# Single changes to a nanobody against PrsF

The target was PrsF, a minor fimbrial protein from Escherichia coli. Its site centered on two strands and the hydrophobic residues between them, where the nanobody's long third loop (CDR3) was modelled. All structures and outcomes here were predicted by computer, and real binding may differ.

Target sequence: ADVQINIRGNVYIPPCTINNGQNIVVDFGNINPEHVDNSRGEVTKNISISCPYKSGSLWIKVTGNTMGVGQNNVLATNITHFGIALYQGKGMSTPLTLGNGSGNGYRVTAGLDTARSTFTFTSVPFRNGSGILNGGDFRTTASMSMIYN

Starting nanobody: QVQLVESGGGLVQPGGSLRLSCAASGFTFSKYRNNWVRQPPGKGLEWVSDISKDGSSTTYADSVEGRFTIIRDNDKKMVYLQMTSLKTEDTAVYYCARGSDGKNYVIFNIGWGYEGQGTQVTVSS

Numbering ran sequentially along each chain, without an antibody scheme. Each step changed one binder residue in the working design, the best so far, and only improvements were carried forward.

## Step 1: asparagine 104 to lysine

Asn104 paired backbones with target Phe28, hydrogen-bonded to the Gly29 and Phe138 backbones, and rested against Phe138. The thing to know about lysine here is that it greatly weakened the predicted interaction. No reliable pose emerged, perhaps because a long, charged side chain could not replace the amide's hydrogen bonds.

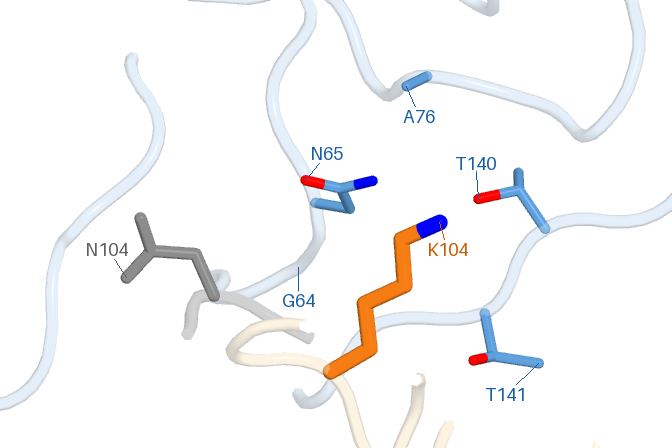
Asparagine 104 (gray) to lysine (orange), with the old binder overlaid on the new pose and target Gly64, Asn65, Ala76, Thr140 and Thr141 in blue. Only one of the repeated predictions is pictured each time, with dashes for its possible hydrogen bonds; the text follows the consensus of the predictions, so the two can differ.

## Step 2: valine 106 to tyrosine

Val106 paired backbones with target Val26 and touched Phe28, Ile84 and Thr140. It was changed to tyrosine, and predicted binding declined. The ring added contacts with target Val26 and Leu75 and a hydrogen bond to Ser123, but binder Val2, Leu45 and Thr59 lost contacts. The extra bulk may have shifted the nanobody's seating.

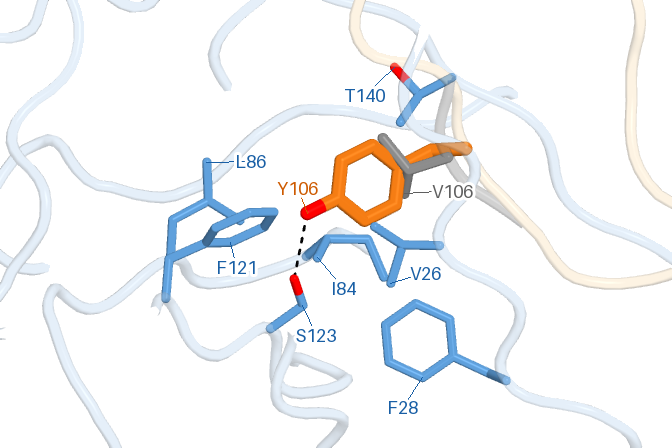
Valine 106 to tyrosine, with target Val26, Phe28, Ile84, Ser123 and Thr140.

## Step 3: arginine 33 to tyrosine

Arg33 sat near the like charge of target Arg139. Against the target, the tyrosine variant was predicted to perform on par with the working design. Tyrosine only grazed Arg139, and binder contacts elsewhere came and went. The repulsion had probably cost little.

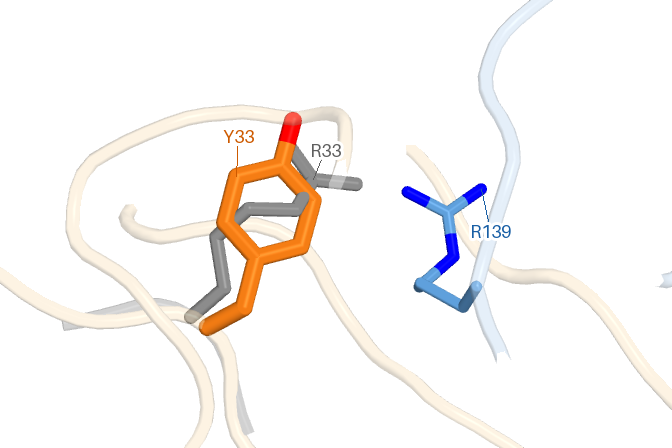
Arginine 33 to tyrosine, with target Arg139.

## Step 4: tryptophan 112 to leucine

Trp112, late in CDR3, had no consistent target contact. Leucine was slightly unfavorable for predicted binding. It found no lasting partner either, and although binder Ser100 and Gly102 lost contacts with target Asp27, nothing local explained the dip.

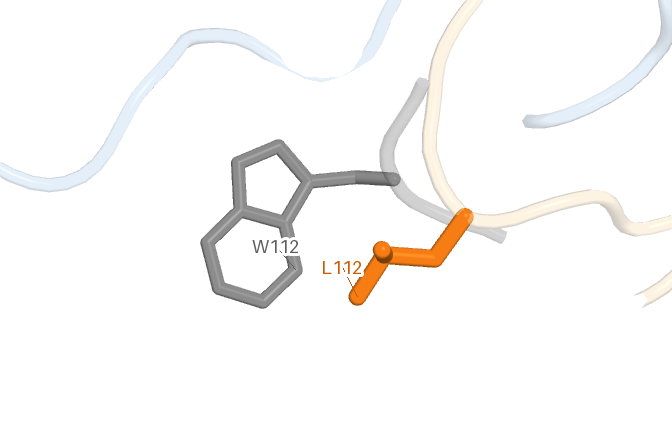
Tryptophan 112 to leucine, with the old binder overlaid on the new pose and no target residue near enough to draw.

## Step 5: glycine 102 to asparagine

The Gly102 backbone hydrogen-bonded to target Asp27. The main point about asparagine here was that it weakened the modelled interaction. It bonded to target Asp27 and touched Gly29, while binder Val2, Leu45 and Thr59 lost contacts. The loop may have depended on glycine's flexibility.

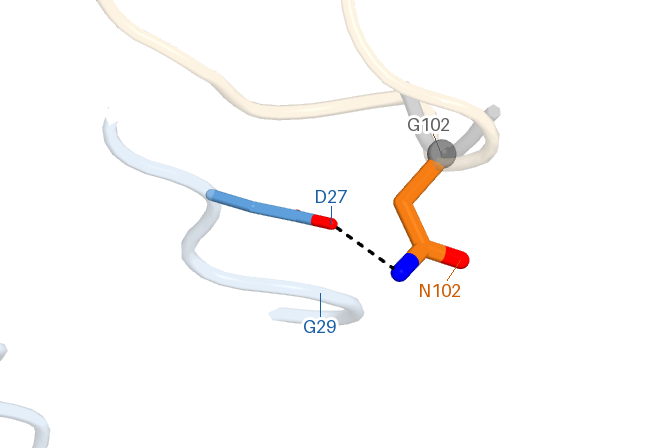
Glycine 102 to asparagine, with target Asp27 and Gly29.

## Step 6: phenylalanine 108 to serine

Phe108 paired backbones with target Ile24 and nestled among Ile24, Val26, Leu75, Leu86, Phe121, Ala142 and Met144. Serine was put in its place, and the outcome was a steep decline in predicted binding. The nanobody could not be placed with confidence. A small polar side chain presumably left this hydrophobic pocket unfilled.

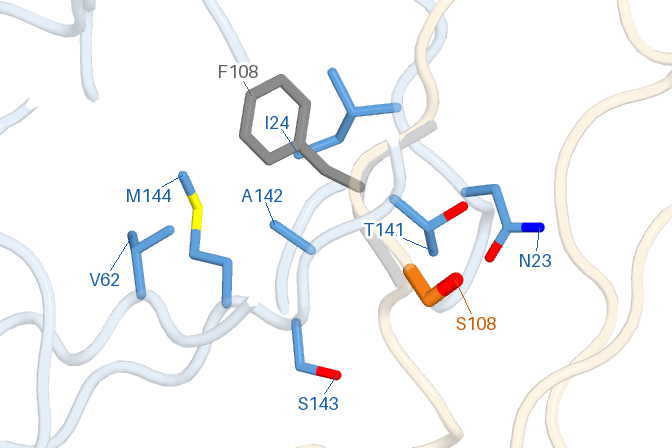
Phenylalanine 108 to serine, with target Ile24, Val62, Ala142 and Met144.

## Step 7: lysine 103 to histidine

Lys103 lay against target Asp137, and its backbone bonded to Arg139. The histidine variant was predicted to perform worse than the working design. It kept both contacts and added a hydrogen bond to Asp137, but binder Trp47 and Thr59 lost contacts with target Arg139. Lysine's positive charge may have suited the acidic neighbor better.

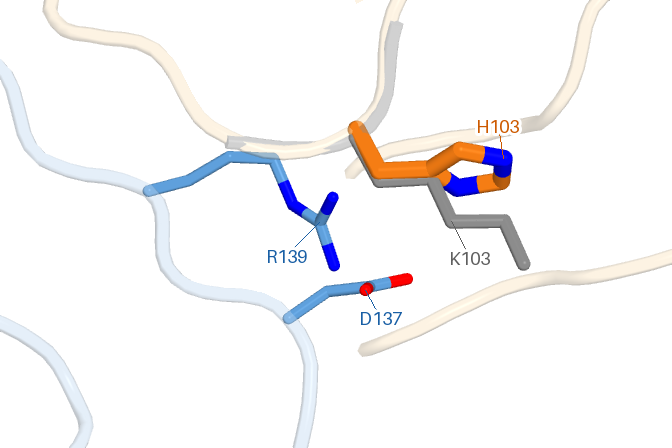
Lysine 103 to histidine, with target Asp137 and Arg139.

## Step 8: tyrosine 105 to glycine

Tyr105 leaned on target Val25 and Arg139 and paired backbones with Phe138 and Thr140. Glycine was strongly unfavorable for predicted binding. The pose became uncertain, likely because glycine both removed the ring's packing and loosened the strand.

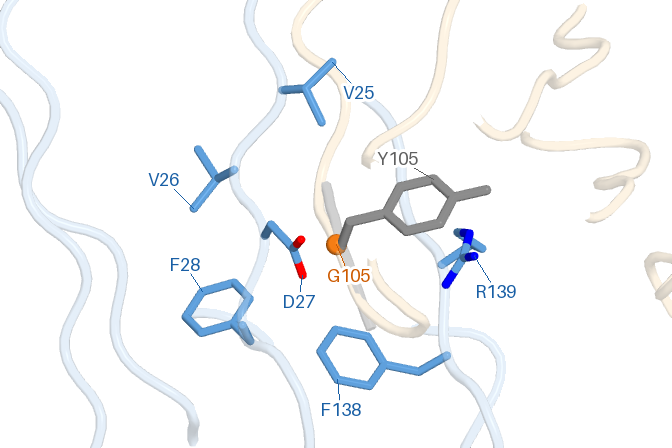
Tyrosine 105 to glycine, with target Val25, Phe138 and Arg139.

## Step 9: isoleucine 110 to threonine

Ile110 touched target Ile18, Gly21 and Ile24, and its backbone bonded to Asn23. The thing to note about threonine was that it left the predicted interaction about the same. It kept most of those contacts and hydrogen-bonded to the target Gln22 backbone, possibly offsetting its smaller hydrophobic surface.

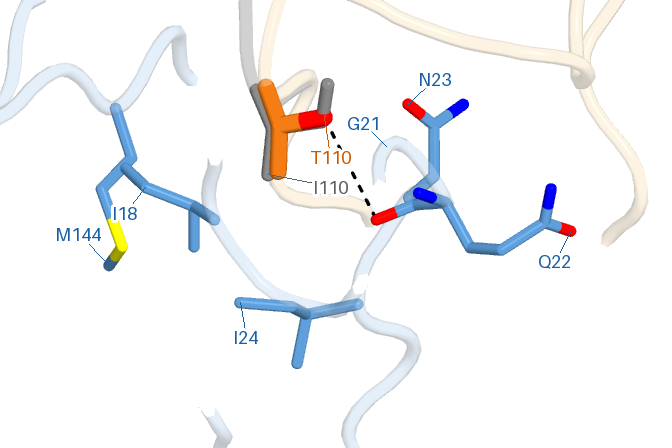
Isoleucine 110 to threonine, with target Ile18, Gly21, Gln22, Asn23 and Ile24.

## Step 10: phenylalanine 108 to threonine

Phe108, seated in the target pocket around Leu75, Leu86 and Phe121, was changed to threonine. Predicted binding declined sharply. As with serine, no dependable pose was found, suggesting that an extra methyl group was no substitute for the ring.

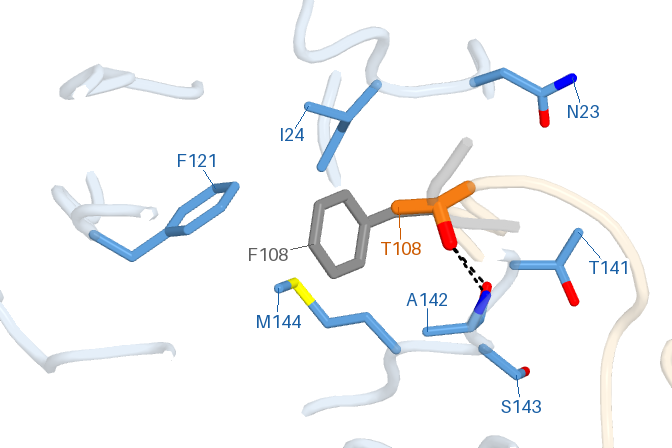
Phenylalanine 108 to threonine, with target Ile24, Phe121, Ala142 and Met144.

## Step 11: asparagine 109 to leucine

Asn109 hydrogen-bonded to target Asn23 and Thr141 and paired backbones with Ala142 and Met144. In the prediction, the leucine variant performed better than the working design, and replaced it. Only the backbone pairing remained at this position. The amide's bonds may not have repaid the cost of shedding water.

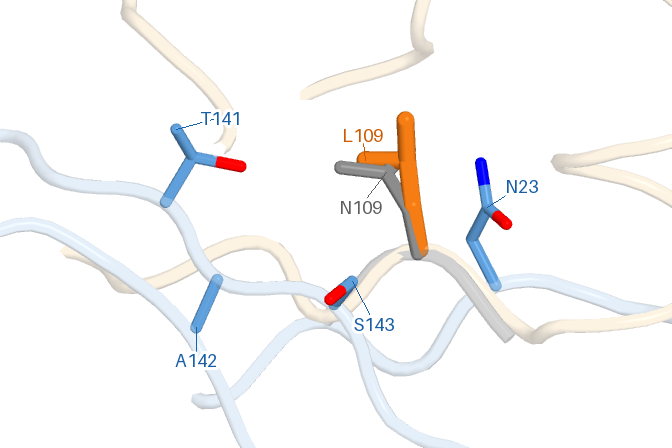
Asparagine 109 to leucine, with target Asn23, Thr141, Ala142 and Ser143.

## Step 12: leucine 109 to alanine

Leu109 held target Ala142 and Met144 through its backbone alone. Alanine was neutral for predicted binding, so leucine stayed. The pairing persisted, suggesting that leucine's advantage over asparagine owed little to its bulk.

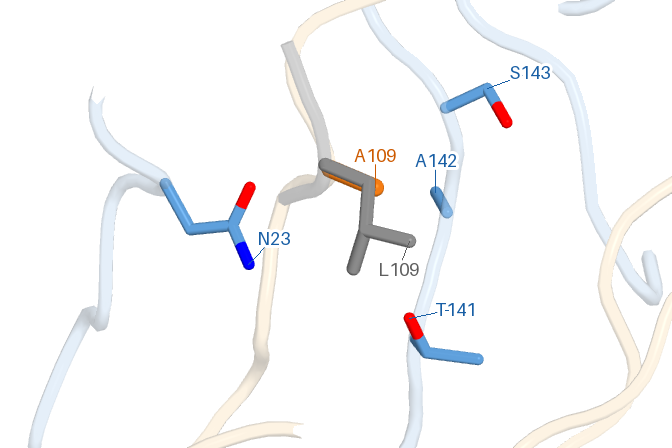
Leucine 109 to alanine, with target Asn23, Thr141, Ala142 and Ser143.

## Step 13: leucine 109 to methionine

Leu109, still paired with target Ala142 and Met144, became methionine. The point to note was that this strengthened the predicted interaction, and it was carried forward. The backbone bonds were unchanged, while binder Glu115 reached target Gln22 and binder Leu45 left target Thr141. These contacts did not explain the gain.

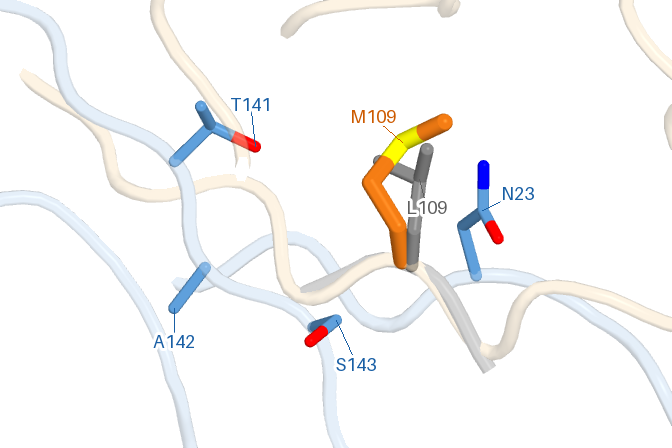
Leucine 109 to methionine, with target Asn23, Thr141, Ala142 and Ser143.

## Step 14: asparagine 104 to tryptophan

Asn104, bridging the backbones of target Gly29 and Phe138, was changed to tryptophan. The computed outcome for binding was a decline. The ring spread over target Asn30 through Pro33, Asp137 and Phe138 and bonded to the Gly136 backbone. However, the bridge vanished, and binder Tyr105 lost its pairing with target Thr140. Together with lysine's result, this suggested a specific fit for the small amide.

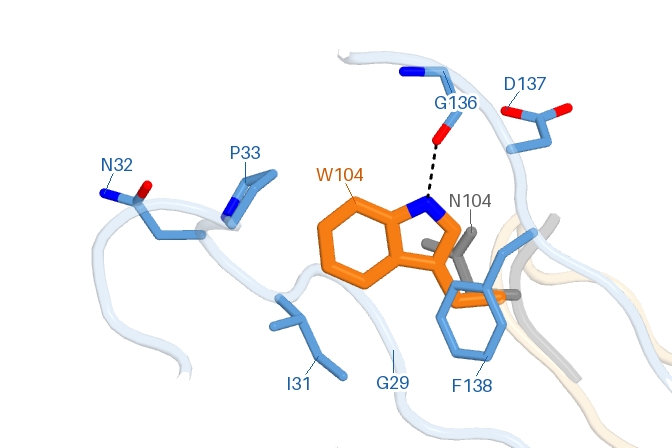
Asparagine 104 to tryptophan, with target Gly29, Ile31, Pro33, Gly136 and Phe138.

## Step 15: aspartate 50 to glutamine

Asp50, outside CDR3, formed a salt bridge with target Arg139. Against the target, the glutamine variant was predicted to perform far worse than the working design. Glutamine made no sustained contact, and binder Lys103 also lost its bond to Arg139. The negative charge had probably anchored that arginine.

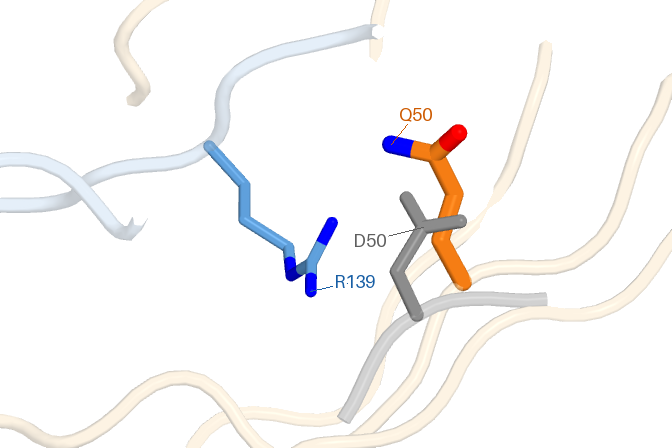
Aspartate 50 to glutamine, with target Arg139.

## Step 16: tryptophan 112 to leucine, alongside Met109

In the working design, Trp112 now rested on target Pro15. Leucine was favorable for predicted binding and was kept. It only brushed target Ser143, but binder Ile110 gained packing with target Gly21 and Gln22, and binder Leu45 with target Thr141. Binder Tyr114 lost its contacts with target Asn20 and Gly21. Since the same change was slightly unfavorable alongside Asn109, its effect probably came through how the whole loop settled.

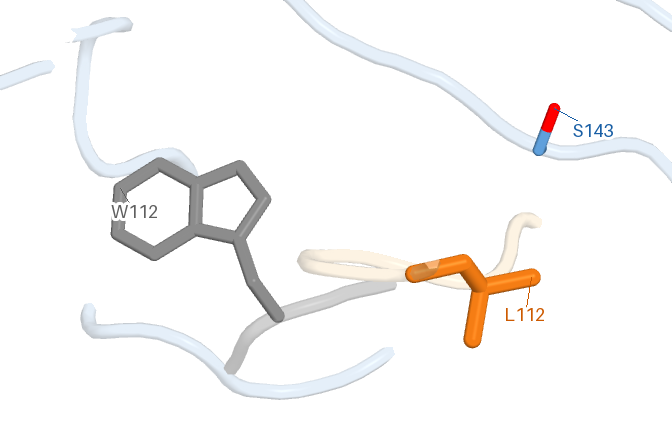
Tryptophan 112 to leucine, with the old binder overlaid on the new pose and target Ser143 drawn.

## The final design

The best design carried asparagine 109 to methionine and tryptophan 112 to leucine. It was predicted to bind far better than the start, with a confidently modelled interface.

Final sequence: QVQLVESGGGLVQPGGSLRLSCAASGFTFSKYRNNWVRQPPGKGLEWVSDISKDGSSTTYADSVEGRFTIIRDNDKKMVYLQMTSLKTEDTAVYYCARGSDGKNYVIFMIGLGYEGQGTQVTVSS

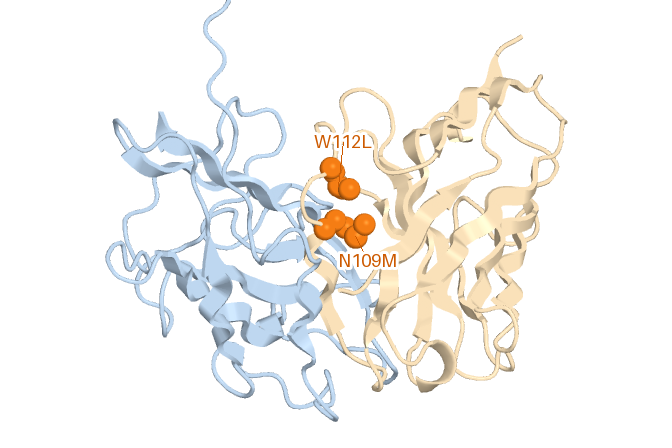
The final complex, with the target pale blue, the binder pale orange and the changed side chains as orange spheres.

## What PrsF wanted from a binder

The predictions favored a strand at binder positions 104 to 109, paired with target Ile24 to Phe28 on one side and Phe138 to Met144 on the other. The binder side chains that appeared to carry the interface were a small amide at 104, an aromatic ring at 105, a large hydrophobic group at 108, and an acid at 50 facing target Arg139.

They also favored binder glycine at 102, lysine at 103, compact valine at 106, and a nonpolar residue at 109, with methionine the best tried. Leucine at 112 was preferred only in the Met109 design, while tyrosine at 33 and threonine at 110 were tolerated.

The predictions argued against shrinking 105 or 108, neutralizing 50, or enlarging 102, 104 or 106, even where the larger side chain added contacts.